Antibody variants against an Azospirillum phage tail assembly chaperone-like protein

The target was the phage tail assembly chaperone-like domain-containing protein from Azospirillum.

Target sequence: MRIKITGDWGSIKAEVARRLAETDRYMQPDFPLTEACRQALTAYRQALRDLNHTFTSPAEVVFPPQPTIEKVKA

Starting antibody Fv, numbered sequentially along each chain: VH: QVQLVQSGAEVKKPGASVKVSCKASGYNITWHRMNWMRQAPGQGLEWMGWILQLVGRTTYADKFQGRVTFTLDTSISTAYMELSRLRSDDTAVYYCARGNSYRGEALDYWGQGTLVTVSS VL: DVVMTQSPLSLPVTLGQPASISCRSSQSLLRDKGNTYLHWYLQKPGQSPQLLIYLVSNRASGVPDRFSGSGSGTDFTLKISRVEAEDVGVYYCMQRVGPPSTFGQGTKLEIK

Folding the sequences together gives this model.
Amino acid sequence: MRIKITGDWGSIKAEVARRLAETDRYMQPDFPLTEACRQALTAYRQALRDLNHTFTSPAEVVFPPQPTIEKVKA
Amino acid sequence: QVQLVQSGAEVKKPGASVKVSCKASGYNITWHRMNWMRQAPGQGLEWMGWILQLVGRTTYADKFQGRVTFTLDTSISTAYMELSRLRSDDTAVYYCARGNSYRGEALDYWGQGTLVTVSS
Amino acid sequence: DVVMTQSPLSLPVTLGQPASISCRSSQSLLRDKGNTYLHWYLQKPGQSPQLLIYLVSNRASGVPDRFSGSGSGTDFTLKISRVEAEDVGVYYCMQRVGPPSTFGQGTKLEIK
């Protein structure tokens, strides 16, 4: 379910911070992501940081979908 | 290795449309902006806009708004630029190029260019 | 629109000598993260443009260290410490602060 974030940049910024925090643990050097998943998460997190450049109005903002986490096999 | 390969040269009459393709390899085309530029003979570079599939956003330079459409076919990793109602001053080489979001959207890889000639 | 003005437009240089290209913007290119969104490209004869310098002063992969960029705000410079034959082509500065993105007119570097 997509949660609509209200039409101000403050609310958008808060949601970006929440999504970055949710994915911080996967960016730890010892987290065993596949190469493809690490690249997808890196792209996702960069798109979050760039939302205020990608969209000119907070009402138009569409959040990128979080990638599915994929780990290397043990 | 990232590579962008464009479709071949085209000759069109005024009033027609052209659709240029840009096949990407070596990266996922949904994650980076795909930019389109053109260069008229003997002239400088002109930015036409970009498409970013990751968030469903497309931006066109104002002078092309209403005449240009950017699309992606992600199943074949290909971007398209369609320009309608062509006129002679649309004669140019058209380029696709990937924006690098980690480097201030610098255009780090370019296609080889597609010459579109519009003549009456 | 942000206007990008390059000088000179034609730059004949003797091999082994330094070269300097100026780029001026009509507005500041500094953005909210403290980065300045000015990039340089080289278009060699018969080729597509290639990224040379990004964010004022960072060399792209494979670019020799004889190329350097500097500047701030609205005034930027590309320098080549010793020009080589392979440096021939047209140099463009580009801004990415706001739509539309815009290029300078180009500087044609030639060996004299």

All structures and binding effects described here were predicted by computation, and none was measured.

The first mutant had serine in place of VL Arg31, in CDR-L1. The starting design could not be placed reliably on the target, so the arginine's contacts were unknown. The mutant was a poorer predicted binder. Its placement was also uncertain, leaving no structural explanation, and the starting design remained the parent, the best design so far and the base for the next swap.

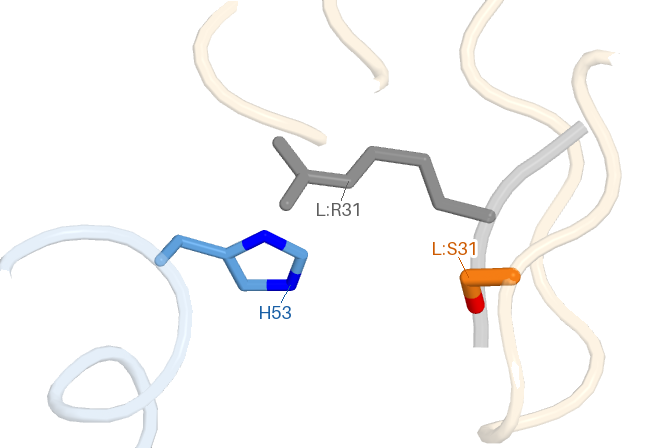
Serine (orange) in place of VL Arg31 (gray), with target His53 in blue. The close-ups each come from a single predicted structure, whose polar contacts are dashed; the text follows the consensus of the predictions, so the two can differ.

Next came lysine in place of VH Val55, a CDR-H2 residue whose contacts were likewise unknown. This swap was predicted to weaken binding. With neither complex modelled reliably, the loss could not be traced to the added charge or the added length. Valine stayed.

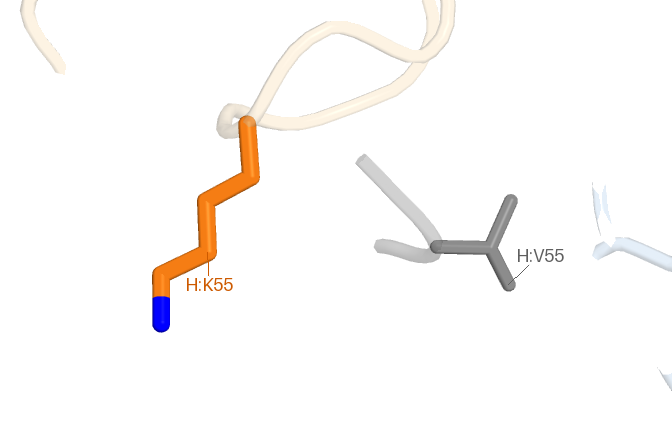
Lysine in place of VH Val55, with the parent laid onto the mutant's pose and no target residue near enough to draw.

In the same loop, lysine was put in place of VH Arg57, which had no assignable partners either. The result was a far better predicted binder and became the parent. The antibody now had a well-defined position, with VH Lys57 lying against target Thr54 and Phe55 and forming a salt bridge to target Glu60. Arginine is also positive, so charge alone could not explain the gain. Lysine's slimmer tip probably fitted better, reaching the carboxylate while its hydrocarbon stem rested on the neighbouring surface.

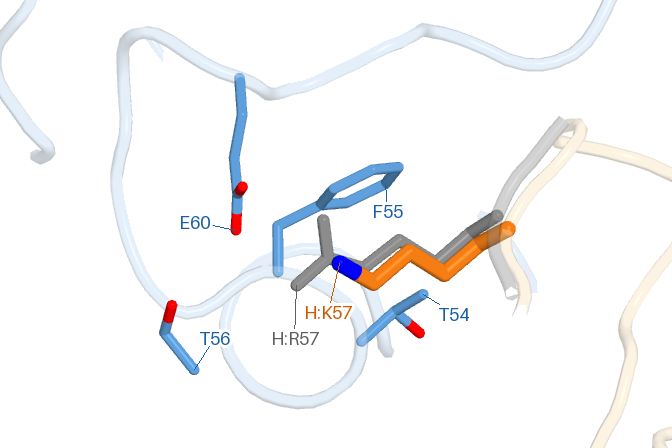
Lysine in place of VH Arg57, with target Thr54, Phe55, Thr56 and Glu60.

Tyrosine in place of VH Lys57 put an aromatic ring where the lysine had met target Thr54, Phe55 and Glu60. The swap was expected to reduce affinity sharply and was dropped. The mutant had no dependable binding position. A neutral, rigid ring cannot form the salt bridge, and it may also have fitted poorly in space that suited a flexible chain.

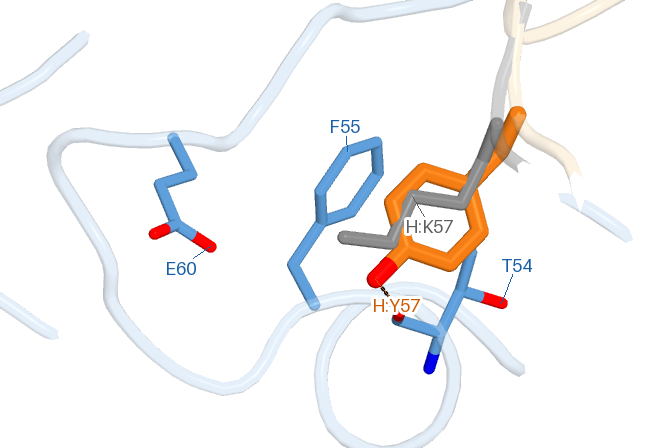
Tyrosine in place of VH Lys57, with target Thr54, Phe55 and Glu60.

Threonine in place of VH Lys57 offered the same target residues a small polar side chain. This mutant was a much poorer predicted binder, and its placement was again unresolved. Threonine lacks both the charge and the reach of lysine. Taken with arginine and tyrosine, it suggested that the position needed length, positive charge and a narrow shape together. Lysine was kept.

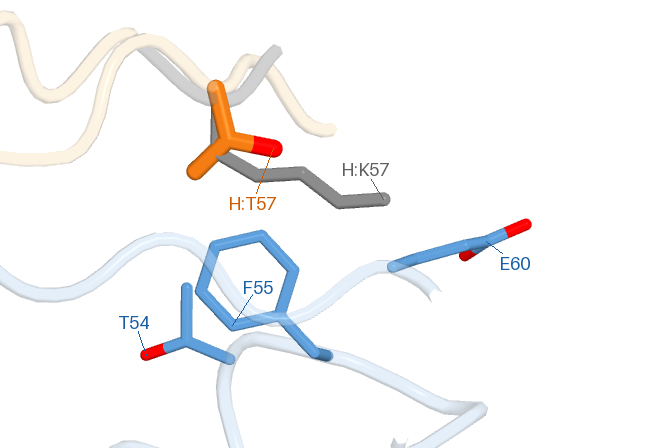
Threonine in place of VH Lys57, with target Thr54, Phe55 and Glu60.

In CDR-L3, aspartate went in place of VL Arg96, which had only grazed target His53. The swap was predicted to strengthen binding and was carried forward. VL Asp96 hydrogen-bonded to target His53 through its backbone. Around it, VL Tyr37 settled against the same histidine, VL Pro99 met target Thr56, and VL Arg31 moved its hydrogen bond from target His53 to the backbone of target Asn52. Target Thr54, meanwhile, lost its hydrogen bond with VH Arg33 and its contact with VH Lys57. Because the aspartate's bond did not use its side chain, the benefit may have come from removing a bulky cation and letting the VL loops sit more closely.

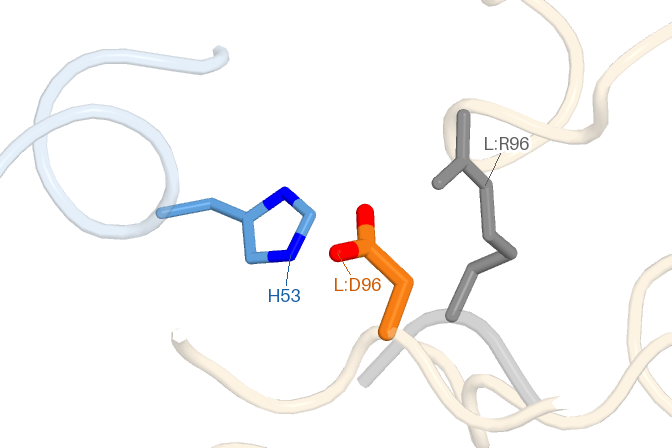
Aspartate in place of VL Arg96, with target His53.

Isoleucine in place of VH Val55 added one carbon to a side chain that rested against target Phe55 and Pro64. A large reduction in affinity was expected, so valine was retained. Isoleucine kept both contacts and added target Thr54, and VH Tyr102 gained a hydrogen bond to the backbone of target Thr42. However, VH Leu54 came away from target Ala47, and the salt bridge between VH Lys57 and target Glu60 was lost. The extra bulk probably displaced CDR-H2, costing its neighbours more than the new contacts returned.

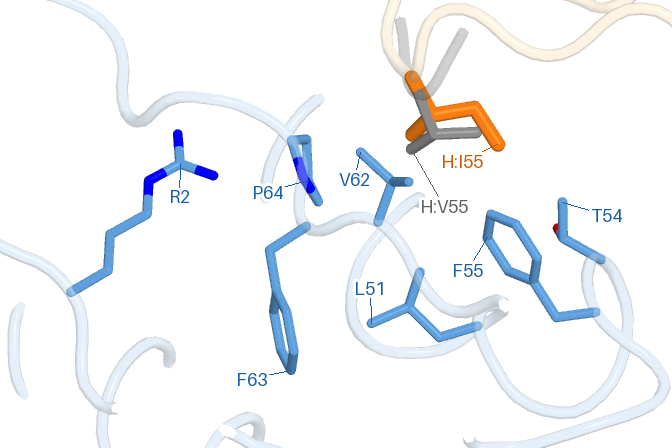
Isoleucine in place of VH Val55, with target residues including Leu51, Thr54, Phe55 and Pro64.

The next mutant carried arginine in place of VL Tyr37, whose ring in CDR-L1 lay against target His53. Predicted binding was about the same, and the parent was kept. The arginine made only glancing contact with target Asp50 and His53. Hydrogen bonds appeared from VH Arg33 to target His53 and from VH Tyr102 to the backbone of target Ala43, and VH Lys57 regained target Thr54, while VL Arg31 lost its bond to target Asn52. These gains and losses may have cancelled.

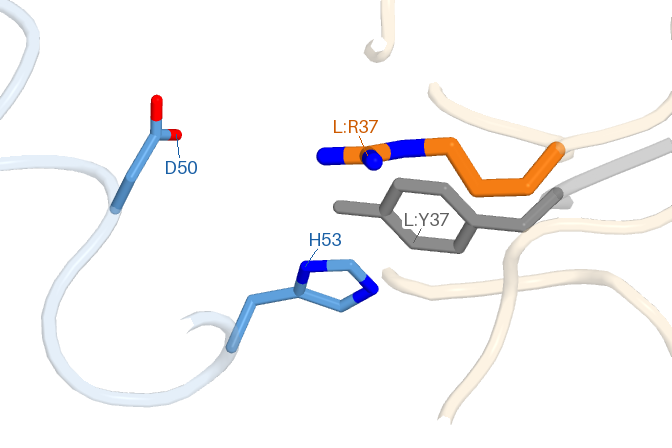
Arginine in place of VL Tyr37, with target Asp50 and His53.

In CDR-H1, tyrosine was tried in place of VH Trp31, which covered Gln39, Ala40 and Ala43 on a target helix. Expected affinity hardly changed, and tryptophan stayed. The smaller ring kept both alanines but lost the glutamine, and VL Asp32 gained a hydrogen bond to target Asn52. Either aromatic ring seemed adequate to cover the small alanine side chains.

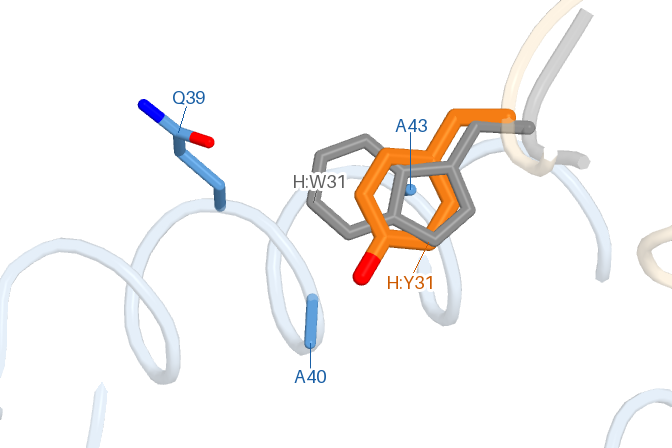
Tyrosine in place of VH Trp31, with target Gln39, Ala40 and Ala43.

Leucine in place of VL Tyr37 exchanged the ring beside target His53 for an aliphatic group. The mutant was neither a better nor a poorer predicted binder and was not adopted. Leucine still touched the histidine. VL Arg31 traded its bond to target Asn52 for a salt bridge to target Asp50, VH Lys57 touched target Thr54, and the backbone of VH Gln53 bonded to target Arg2. With tyrosine, arginine and leucine performing alike, this position appeared permissive.

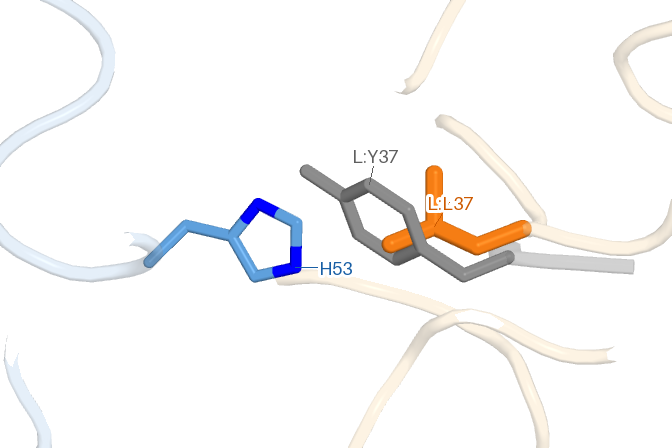
Leucine in place of VL Tyr37, with target His53.

In CDR-H3, phenylalanine went in place of VH Glu105, whose carboxylate sat near that of target Asp50. The swap was expected to enhance affinity, and this mutant became the parent. The ring lay across target Asp50 and His53. VH Arg33 now hydrogen-bonded to target His53 and Thr54, and VH Lys57 recovered its contact with that threonine. Relief of repulsion between like charges and the new packing probably both helped, although this swap could not separate them.

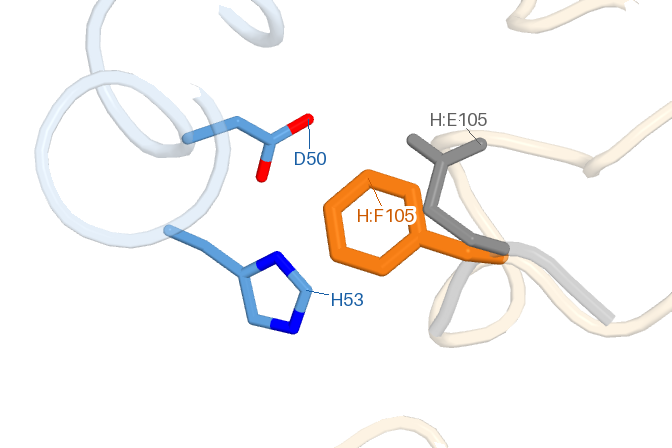
Phenylalanine in place of VH Glu105, with target Asp50 and His53.

Tyrosine in place of VH Lys57 was then tested on this parent, where the lysine touched target Thr54 and Phe55 and paired with target Glu60. It was predicted to weaken binding, so lysine remained. This time the complex stayed well defined, with tyrosine against target Phe55 and Glu60 and hydrogen-bonded to the latter. That bond apparently did not make up for the salt bridge and the threonine contact. The penalty was smaller than before, perhaps because the swaps adopted in between helped hold the interface.

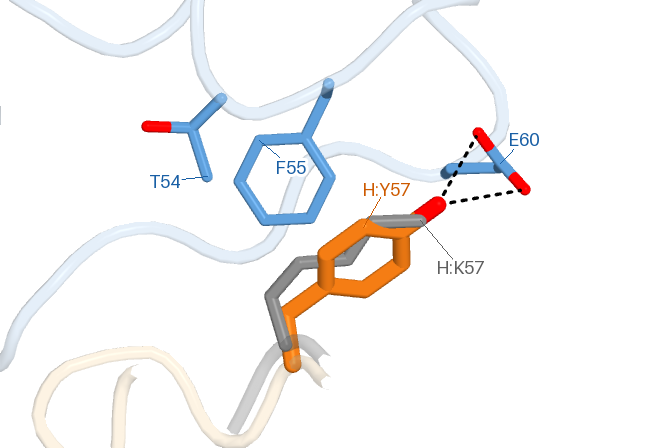
Tyrosine in place of VH Lys57 on the updated parent, with target Thr54, Phe55 and Glu60.

Asparagine in place of VL Asp96 removed the charge from a residue whose backbone bonded to target His53. The swap left predicted binding essentially unchanged, and aspartate was kept. The backbone bond persisted, and VH Tyr102 added one to the backbone of target Thr42. This supported the inference that the earlier gain here came from losing arginine, with little owed to the negative charge.

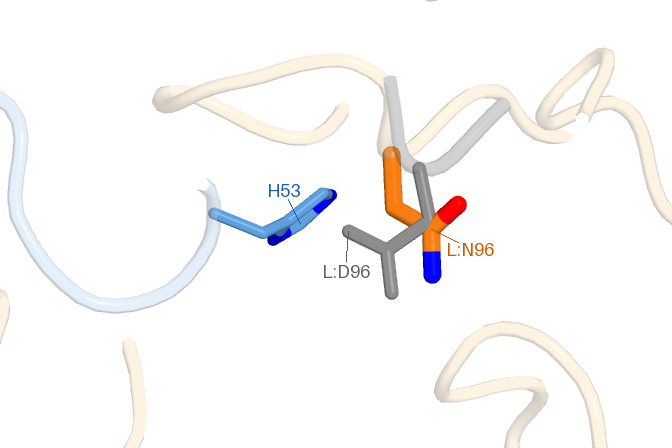
Asparagine in place of VL Asp96, with target His53.

One position along CDR-L3, asparagine was put in place of VL Val97, which only brushed target His53. The mutant was a comparable predicted binder and did not replace the parent. Asparagine's contact with the histidine was just as slight, so neither side chain seemed to contribute much.

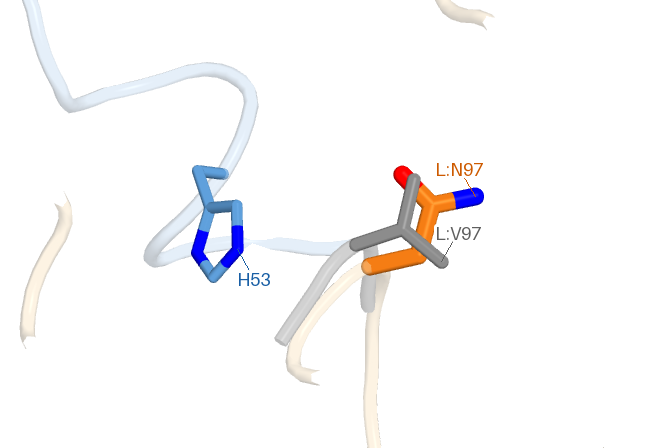
Asparagine in place of VL Val97, with target His53.

Back in CDR-H2, tryptophan went in place of VH Leu54, which nestled against target Ala47 and Pro64. This was predicted to weaken binding greatly, and leucine stayed. The antibody could no longer be placed reliably, so there were no new contacts to interpret. The indole was plausibly too large for the space that leucine had filled.

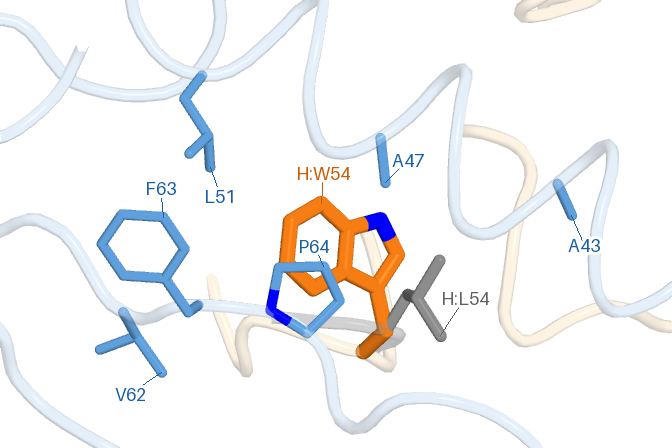
Tryptophan in place of VH Leu54, with target residues including Ala47, Leu51 and Pro64.

The best design overall combined lysine in place of VH Arg57, phenylalanine in place of VH Glu105 and aspartate in place of VL Arg96. It was a far better predicted binder than the start, and its interface was modelled with confidence.

Final sequence: VH: QVQLVQSGAEVKKPGASVKVSCKASGYNITWHRMNWMRQAPGQGLEWMGWILQLVGKTTYADKFQGRVTFTLDTSISTAYMELSRLRSDDTAVYYCARGNSYRGFALDYWGQGTLVTVSS VL: DVVMTQSPLSLPVTLGQPASISCRSSQSLLRDKGNTYLHWYLQKPGQSPQLLIYLVSNRASGVPDRFSGSGSGTDFTLKISRVEAEDVGVYYCMQDVGPPSTFGQGTKLEIK

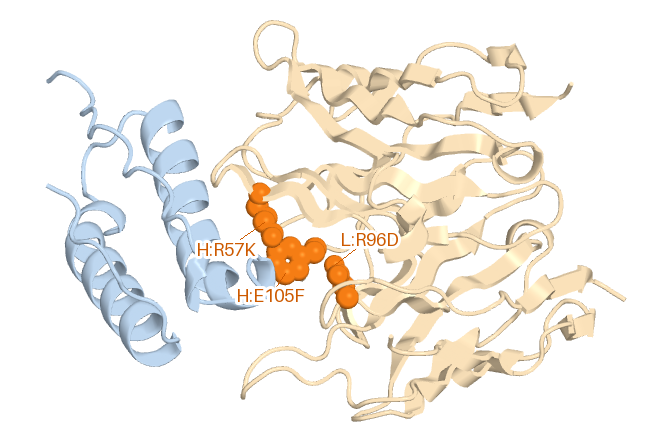
The final complex, with the target pale blue, the antibody pale orange and the side chains that differ from the start as orange spheres.

The predictions favored, above all, a closely fitted CDR-H2. VH position 57 called for lysine, lying along target Thr54 and Phe55 and pairing with target Glu60, and arginine, tyrosine and threonine all fell short. VH Leu54 and Val55 suited the nonpolar surface of target Ala47, Phe55 and Pro64. Enlarging either was unfavorable, even by a single carbon at the valine.

Around target Asp50 and His53, the predictions favored a neutral ring over an acid at VH position 105, and compact aspartate or asparagine over arginine at VL position 96. VH Arg33 and VL Arg31 supplied hydrogen bonds to target Asn52, His53 and Thr54 between them, and serine at VL position 31 was unfavorable in the starting design. The helical patch at target Ala40 and Ala43 accepted tryptophan or tyrosine at VH position 31, and VL positions 37 and 97 tolerated the swaps tried. VH Arg33, Trp50, Ser101 and Tyr102 and VL Pro99 all contacted the target but were never varied, so their preferences remained unknown.